# Fitting a helical minibinder to an archaeal CBS domain protein

A binding site that mixes hydrophobic and charged side chains poses two problems at once: the binder must cover the nonpolar surface without leaving nearby charges stripped of water and unpaired. The site on this target, a CBS domain-containing protein from Archaea, was of that kind, with aromatic and aliphatic residues lying among arginines, lysines and glutamates.

Target sequence: MVAVVKIMTSDVVTLDESKTVLDACNLFRAKKIGSVITLKAGRATGILTERDVVERVVCTGKSAGKTYLKDVMSSPLLTIDPLSSMEWASQMMIENKVKKLGVVEKGSLIGVITATDIVRAEPKMYEEFLKLWIPHFKR

Starting binder, 86 residues: DPDAEADQRLLDRLQDLMGDEFDSLMRLRDYVENNPFIRDSDSPEARRERARVERLKEQHIRNFYALYPRYEVLIARMERRARAAQ

Modelled complex:
């Protein structure tokens, strides 16, 4: 059993969900990070990645300066305990059809775990995720 | 133990490669899901792009399964070494 805390990303930066995509992009550049966790009233509400900006904002023709995080972020951000197993995290992702979970300890967000993190650590999980998100493809 | 260290390096490499194939596959799925023209249009242009994406997704799936038997062999070898050391 490998605990989530051992494979998660612990370098998490946050931004209020009422801020714009441009605000997040400025953080991406300034802090050399690939994602931000969004907050509302101090609680984690979602996540936005550089890839999400490309796919949901740039490629759809939206203005980063006029698009709010809450309108394009992945939400809600489901959470898991850092000592939970990768298997439990996988089950949560599959059951809730999400690719990312916030890792929260005693109310504090301490990291993020993704389906890709799990597949890297446990390649046998590939087929479970494939069945969910690519149902038409088999070997 | 040099053999155990070599196995660990190969494991790390295989996990990275297989994770990259999965990540590439998910990026292609997200590309389509987040682009309504590509996802929903019946135009010849949209249909061609969807077909192109499907071929790429199939390649990433094939790439993953080309790597996975090597991962299975390695895991079995590492388990045998661990048992022999008990």
């Amino acid at each position: 059993m490998v605990a989530v805390v051992k494979i998660m990303t612990s370098d998490v930066v946050t931004l209020d969900e009422s801020k714009t995509v441009l605000d997040a992009c400025n953080l991406f550049r300034a802090k050399k990070i690939g994602s931000v966790i969004t907050l509302k009233a101090g609680r984690a509400t979602g996540i936005l990645t550089e890839r999400d900006v490309v796919e949901r904002v740039v490629c759809t023709g939206k203005s980063a300066g006029k698009t709010y995080l809450k309108d394009v972020m992945s939400s809600p951000l489901l959470t898991i305990d850092p000592l939970s197993s990768m298997e439990w995290a996988s089950q949560m992702m599959i059951e809730n059809k999400v690719k990312k979970l916030g890792v929260v300890e005693k109310g504090s967000l301490i990291g993020v775990i993704t389906a890709t993190d799990i597949v890297r650590a446990e390649p046998k999980m590939y087929e479970e995720f494939l069945k969910l998100w690519i149902p038409h493809f088999k070997r | 133990d040099p053999d155990a260290e070599a196995d660990q390096r190969l494991l790390d490499r295989l996990q990275d490669l297989m994770g990259d194939e999965f990540d590439s596959l998910m990026r292609l799925r997200d590309y389509v899901e987040n682009n309504p023209f590509i996802r929903d249009s019946d135009s010849p242009e949209a249909r061609r792009e969807r077909a192109r994406v499907e071929r790429l997704k199939e390649q990433h799936i094939r790439n993953f399964y080309a790597l996975y038997p090597r991962y299975e062999v390695l895991i079995a070898r590492m388990e045998r070494r661990a048992r022999a050391a008990q």

All structures and changes in binding described here were predicted by computation, and none was measured.

In the starting complex, Phe22 on binder helix 1 lay against target Ala115, Thr116, Val119, Tyr126, Phe129 and Trp133. On binder helix 3, Phe64, Tyr68 and Tyr71 gathered around target Pro123. Each variant was made from the running best and compared with it.

## Helix 1 and the target's aromatic and basic residues

The first variant combined L25A+R29H. Binder Leu25 had rested on target Ile134. Binder Arg29 had touched Ile134 and Trp133, hydrogen-bonding to the latter's backbone near the like charge of target Lys99. The variant ranked far worse. His29 kept the packing and hydrogen bond, but Ala25 scarcely reached Ile134, and binder Phe22 lost Trp133. Reduced hydrophobic contact was a plausible cause, although neither edit was tested alone.

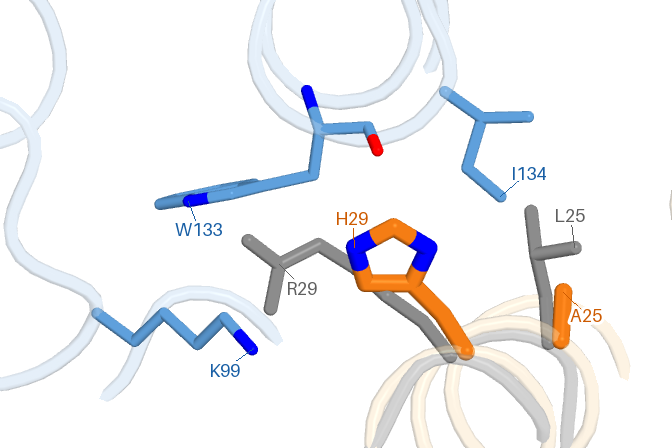
L25A+R29H near target Lys99, Trp133 and Ile134, with the old binder laid onto the new pose, old side chains in gray, new ones in orange and target residues in blue. Here and below, any dashes link polar atoms that lie close in one sampled model; the text goes by what most predictions agree on, which may be fewer bonds.

G19W placed the largest side chain where binder Gly19 had only grazed target Thr116 and Arg120. Predicted affinity decreased sharply, and the binder could not be placed reliably. The indole probably needed more room than this close approach allowed.

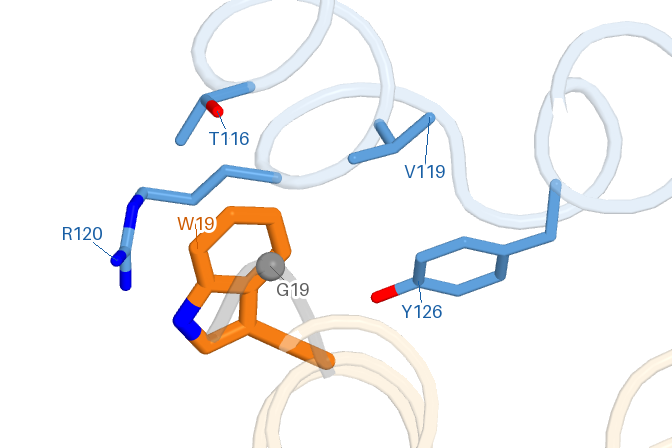
G19W with target Thr116, Val119, Arg120 and Tyr126.

Binder Arg27 sat near the like charge of target Arg51, and R27Y made it neutral and aromatic. This ranked worse. Tyr27 lay against Arg51, and binder Met26 gained contact with target Lys99. These apparently favorable changes did not explain the result.

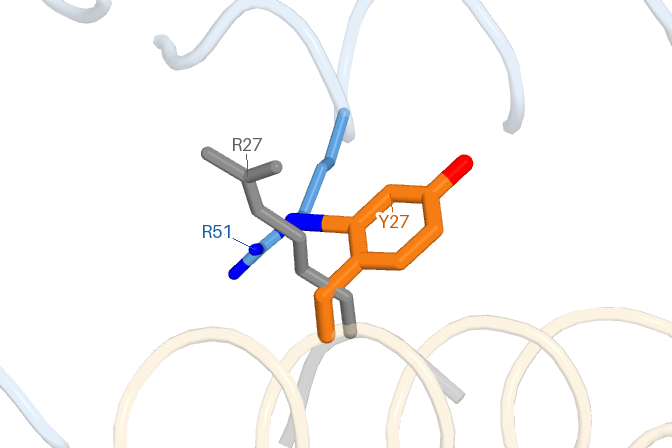
R27Y beside target Arg51.

D20E added a methylene to binder Asp20, which formed a salt bridge with target Arg120. The ranking was essentially unchanged, and the edit was not kept. Glu20 hardly touched Arg120, suggesting that this bridge contributed little.

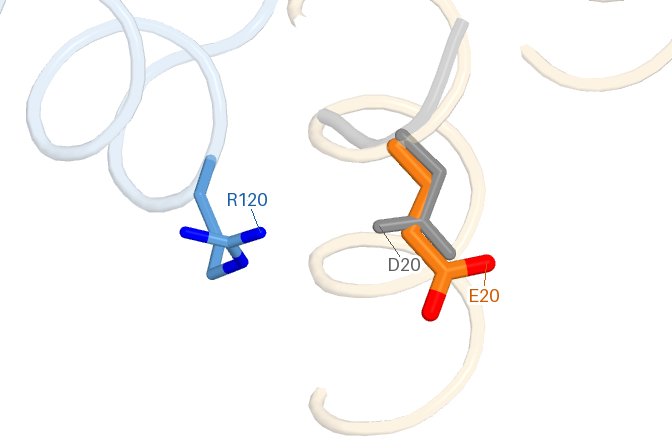
D20E beside target Arg120.

M26F put a ring in place of binder Met26, which lay across target Trp133 and Ile134. Predicted affinity decreased. Phe26 touched target Lys99 and Trp133 but not Ile134. Binder Arg29 lost its hydrogen bond and its Ile134 contact, and binder Asp16 lost its salt bridge to target Arg120. Flexible methionine may have followed this surface better than a rigid ring.

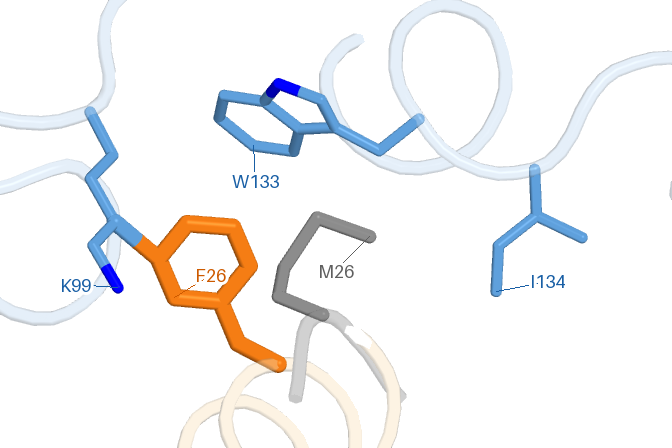
M26F with target Lys99, Trp133 and Ile134.

G19A added a single methyl group to the binder glycine beside target Thr116 and Arg120. The variant ranked better and became the running best. Ala19 packed against Arg120, and binder Asp23 gained a salt bridge to target Arg51, although the Asp20 bridge and a hydrogen bond from binder Gln15 disappeared. Alanine probably filled a small gap, and it also favors a helix more than glycine does.

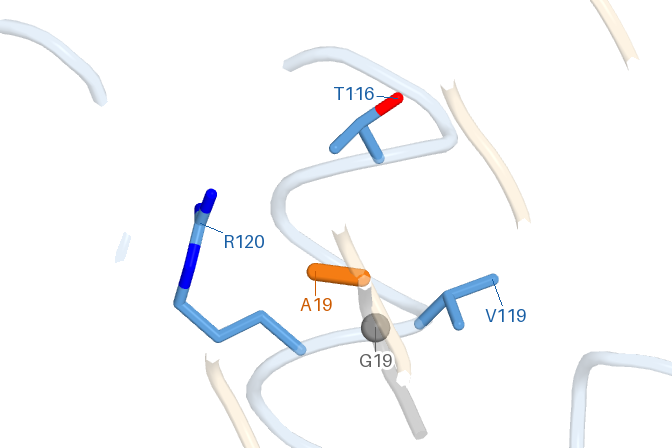
G19A with target Thr116, Val119 and Arg120.

With Ala19 in place, F22M+R27N changed the binder's central phenylalanine in the hydrophobic patch and the arginine now resting on target Arg51. A large decrease in predicted affinity followed. Asn27 still touched Arg51, but Met22 lacked the ring's contacts with target Thr116 and Trp133, and binder Met26 lost target Ile134. Poorer filling of the patch seemed likely, though R27N may have contributed.

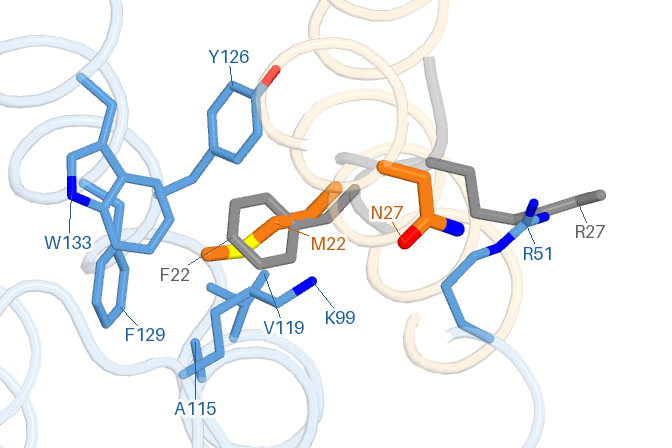
F22M+R27N with target Arg51, Lys99, Ala115, Val119, Tyr126, Phe129 and Trp133.

## The face formed by helices 1 and 3

D30L+I61L altered both helices. Binder Asp30 had touched target Glu55 and paired with Lys99, while binder Ile61 only brushed target Tyr126 and Phe137. The pair ranked far worse and gave no dependable binding geometry. Removing the lysine's charge partner may have been costly, but the two effects could not be separated.

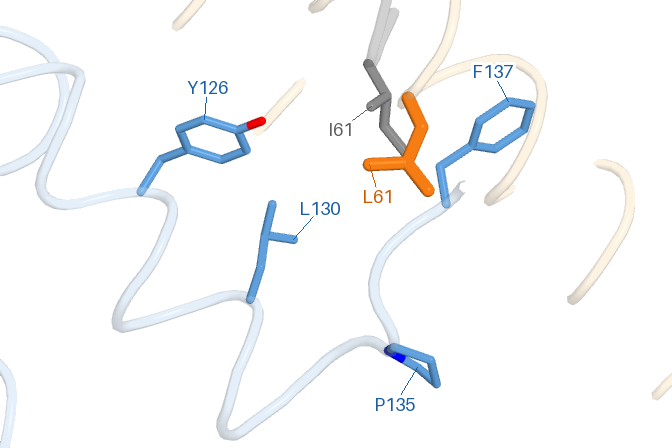
I61L with target Tyr126, Leu130, Pro135 and Phe137.

A19I enlarged the binder methyl group lying against target Arg120 into a branched side chain. Predicted affinity decreased greatly, and the binder's placement became uncertain. As with tryptophan, crowding was the likely cause.

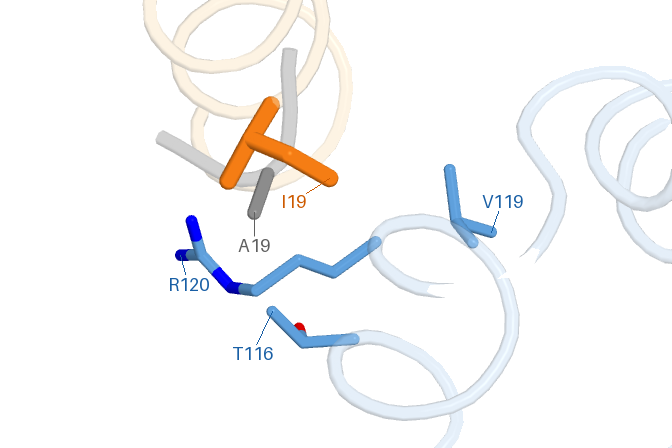
A19I with target Thr116, Val119 and Arg120.

A19E+Y68W introduced an acid at the same Arg120 contact and enlarged binder Tyr68, which covered target Pro123 and Lys124. This variant ranked far worse, with no trustworthy model of the complex. Glutamate may have been too large despite its complementary charge, although the tryptophan could also have been responsible.

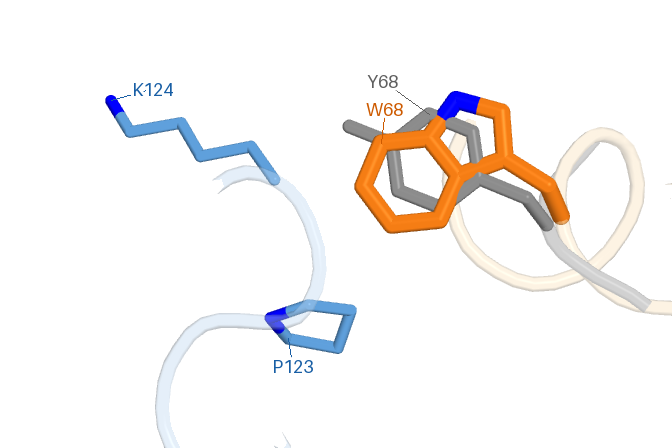
Y68W near target Pro123 and Lys124, with the variant laid onto the earlier design's pose.

R29M+Y71L replaced binder Arg29, on target Trp133 and Ile134, and binder Tyr71, on target Pro123. Predicted affinity decreased steeply. No reliable arrangement emerged, so contacts could not show whether losing the arginine's hydrogen bond or the tyrosine's ring mattered more.

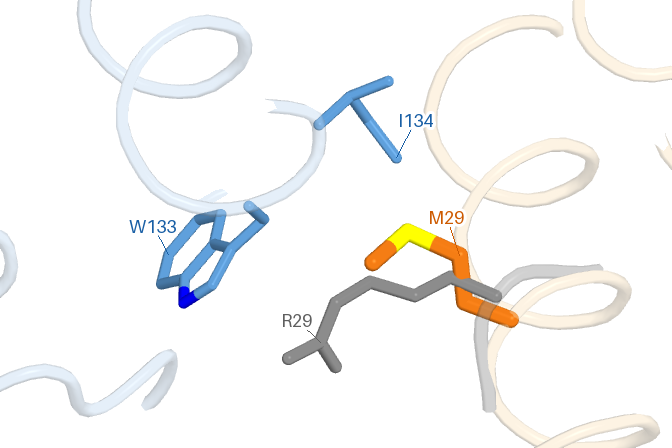
R29M near target Trp133 and Ile134, with the variant laid onto the earlier design's pose.

Y31L+Y65M removed two binder rings. Tyr31 had made a backbone hydrogen bond to target Glu55, and Tyr65 had leaned on target Tyr126 and Arg139. The variant ranked worse. Leu31 only skimmed target Arg51 and Glu55, while Met65 kept Tyr126 and exchanged Arg139 for Phe137. Binder Asp23 and Arg27 both lost Arg51, so that edge of the interface may have loosened.

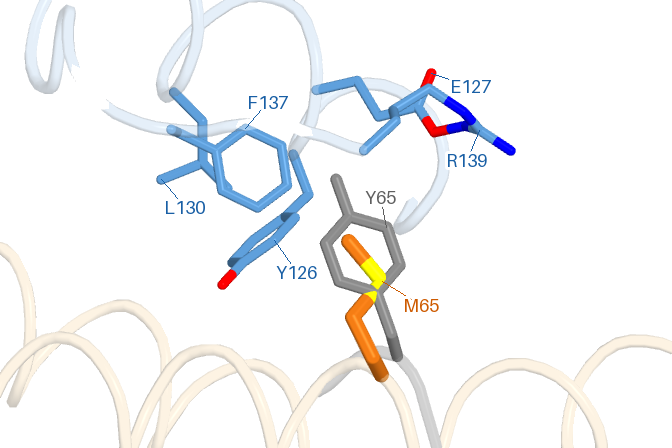
Y65M with target Tyr126, Glu127, Leu130, Phe137 and Arg139.

Y31I+K57I changed the same tyrosine by Glu55, together with binder Lys57, which touched target Ile134. Predicted affinity stayed about level, and the running best was retained. Ile31 made no lasting contact, Ile57 met target Phe137, and the same Arg51 contacts were lost. New packing, including binder Leu25 on target Tyr126, may have offset the losses.

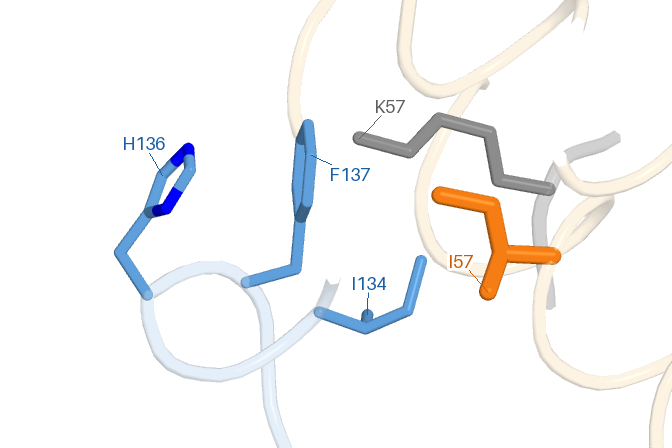
K57I with target Ile134, His136 and Phe137.

## The target's C-terminal loop

R29N+I61D shortened binder Arg29, beside target Lys99, Trp133 and Ile134, and put a carboxylate where binder Ile61 lightly touched target Tyr126 and Phe137. The variant ranked better, and both edits joined Ala19 in the running best. Asp61 hydrogen-bonded to Tyr126, packed against Phe137 and formed a salt bridge with target Arg139. Asn29 kept only Ile134, giving up the hydrogen bond but also the like charge near Lys99. Either the new polar pairing or the reduced repulsion could have helped.

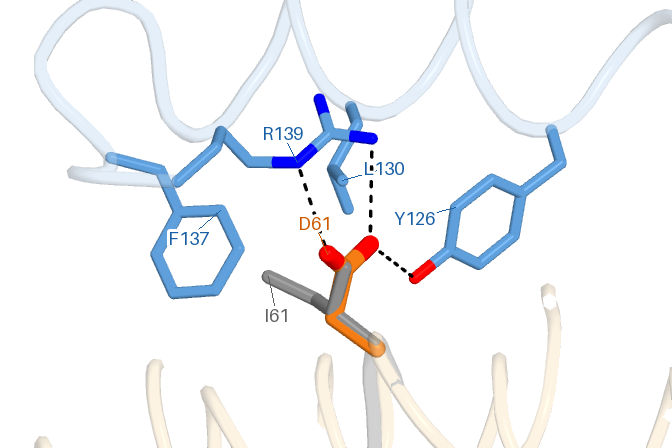
I61D near target Tyr126, Leu130, Phe137 and Arg139, with the old binder laid onto the new pose.

D61A removed the binder carboxylate that engaged target Tyr126 and Arg139, leaving Asn29 in place. Predicted affinity decreased sharply. Ala61 retained only target Phe137, and the packing of binder Leu25 shifted. This single edit showed that Asp61 mattered in this background, probably through its hydrogen bond and salt bridge.

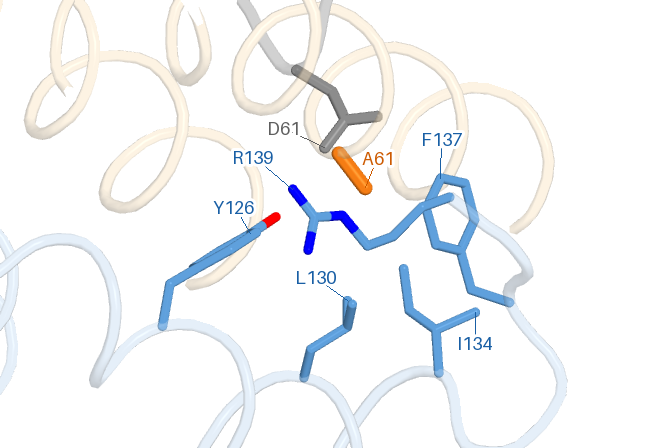
D61A with target Tyr126, Leu130, Ile134, Phe137 and Arg139.

## The surface at target Thr116 and Arg120

A19L replaced binder Ala19, still against target Arg120, with a larger residue that also favors helices. It ranked far worse and was not kept. Leu19 reached both Thr116 and Arg120, but binder Asp23 lost its hydrogen bond to Thr116. The added bulk probably disturbed the neighboring fit by more than the new contact repaid.

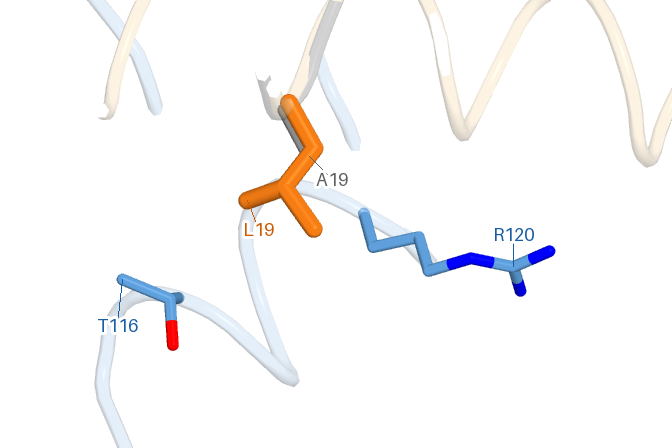
A19L near target Thr116 and Arg120, with the old binder laid onto the new pose.

## The whole interface

The best design overall carried G19A+R29N+I61D. It ranked far better than the start, and its interface was predicted with confidence.

Final binder: DPDAEADQRLLDRLQDLMADEFDSLMRLNDYVENNPFIRDSDSPEARRERARVERLKEQHDRNFYALYPRYEVLIARMERRARAAQ

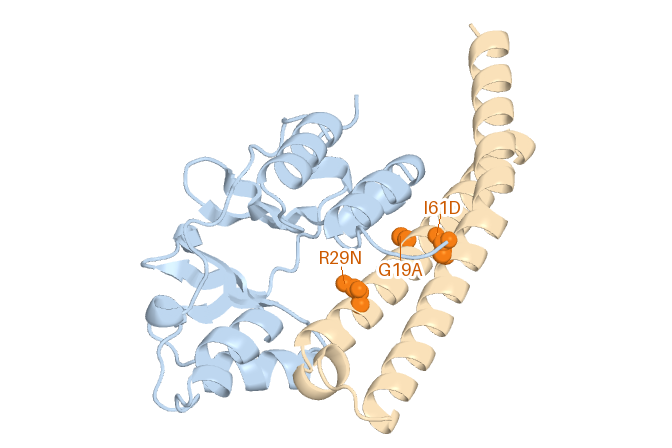
The final complex, with the target in pale blue, the binder in pale orange and side chains that differ from the start as orange spheres.

The predictions favored a binder with a hydrophobic center: Phe22 in the patch around target Val119, Tyr126 and Phe129, Leu25 against target Leu130 and Phe137, and flexible Met26 over target Trp133 and Ile134. Binder Phe64, Tyr65, Tyr68 and Tyr71 covered the target from Pro123 to Glu127. Of these binder residues, only Met26 was tested alone, so support for the others came from contacts or paired edits.

Around that center, the favored design met the target's basic residues with acids: binder Asp16 with Arg120, Asp30 with Lys99, Glu33 with Arg51 and Asp61 with Arg139. Neutral Asn29 was accepted alongside Asp61. The clearest predicted preferences were for aspartate at binder position 61 and alanine at position 19. The changes to avoid were a side chain larger than alanine at 19, a rigid ring at 26 or 27, loss of the carboxylate at 61 and, less certainly, any trimming of the hydrophobic center.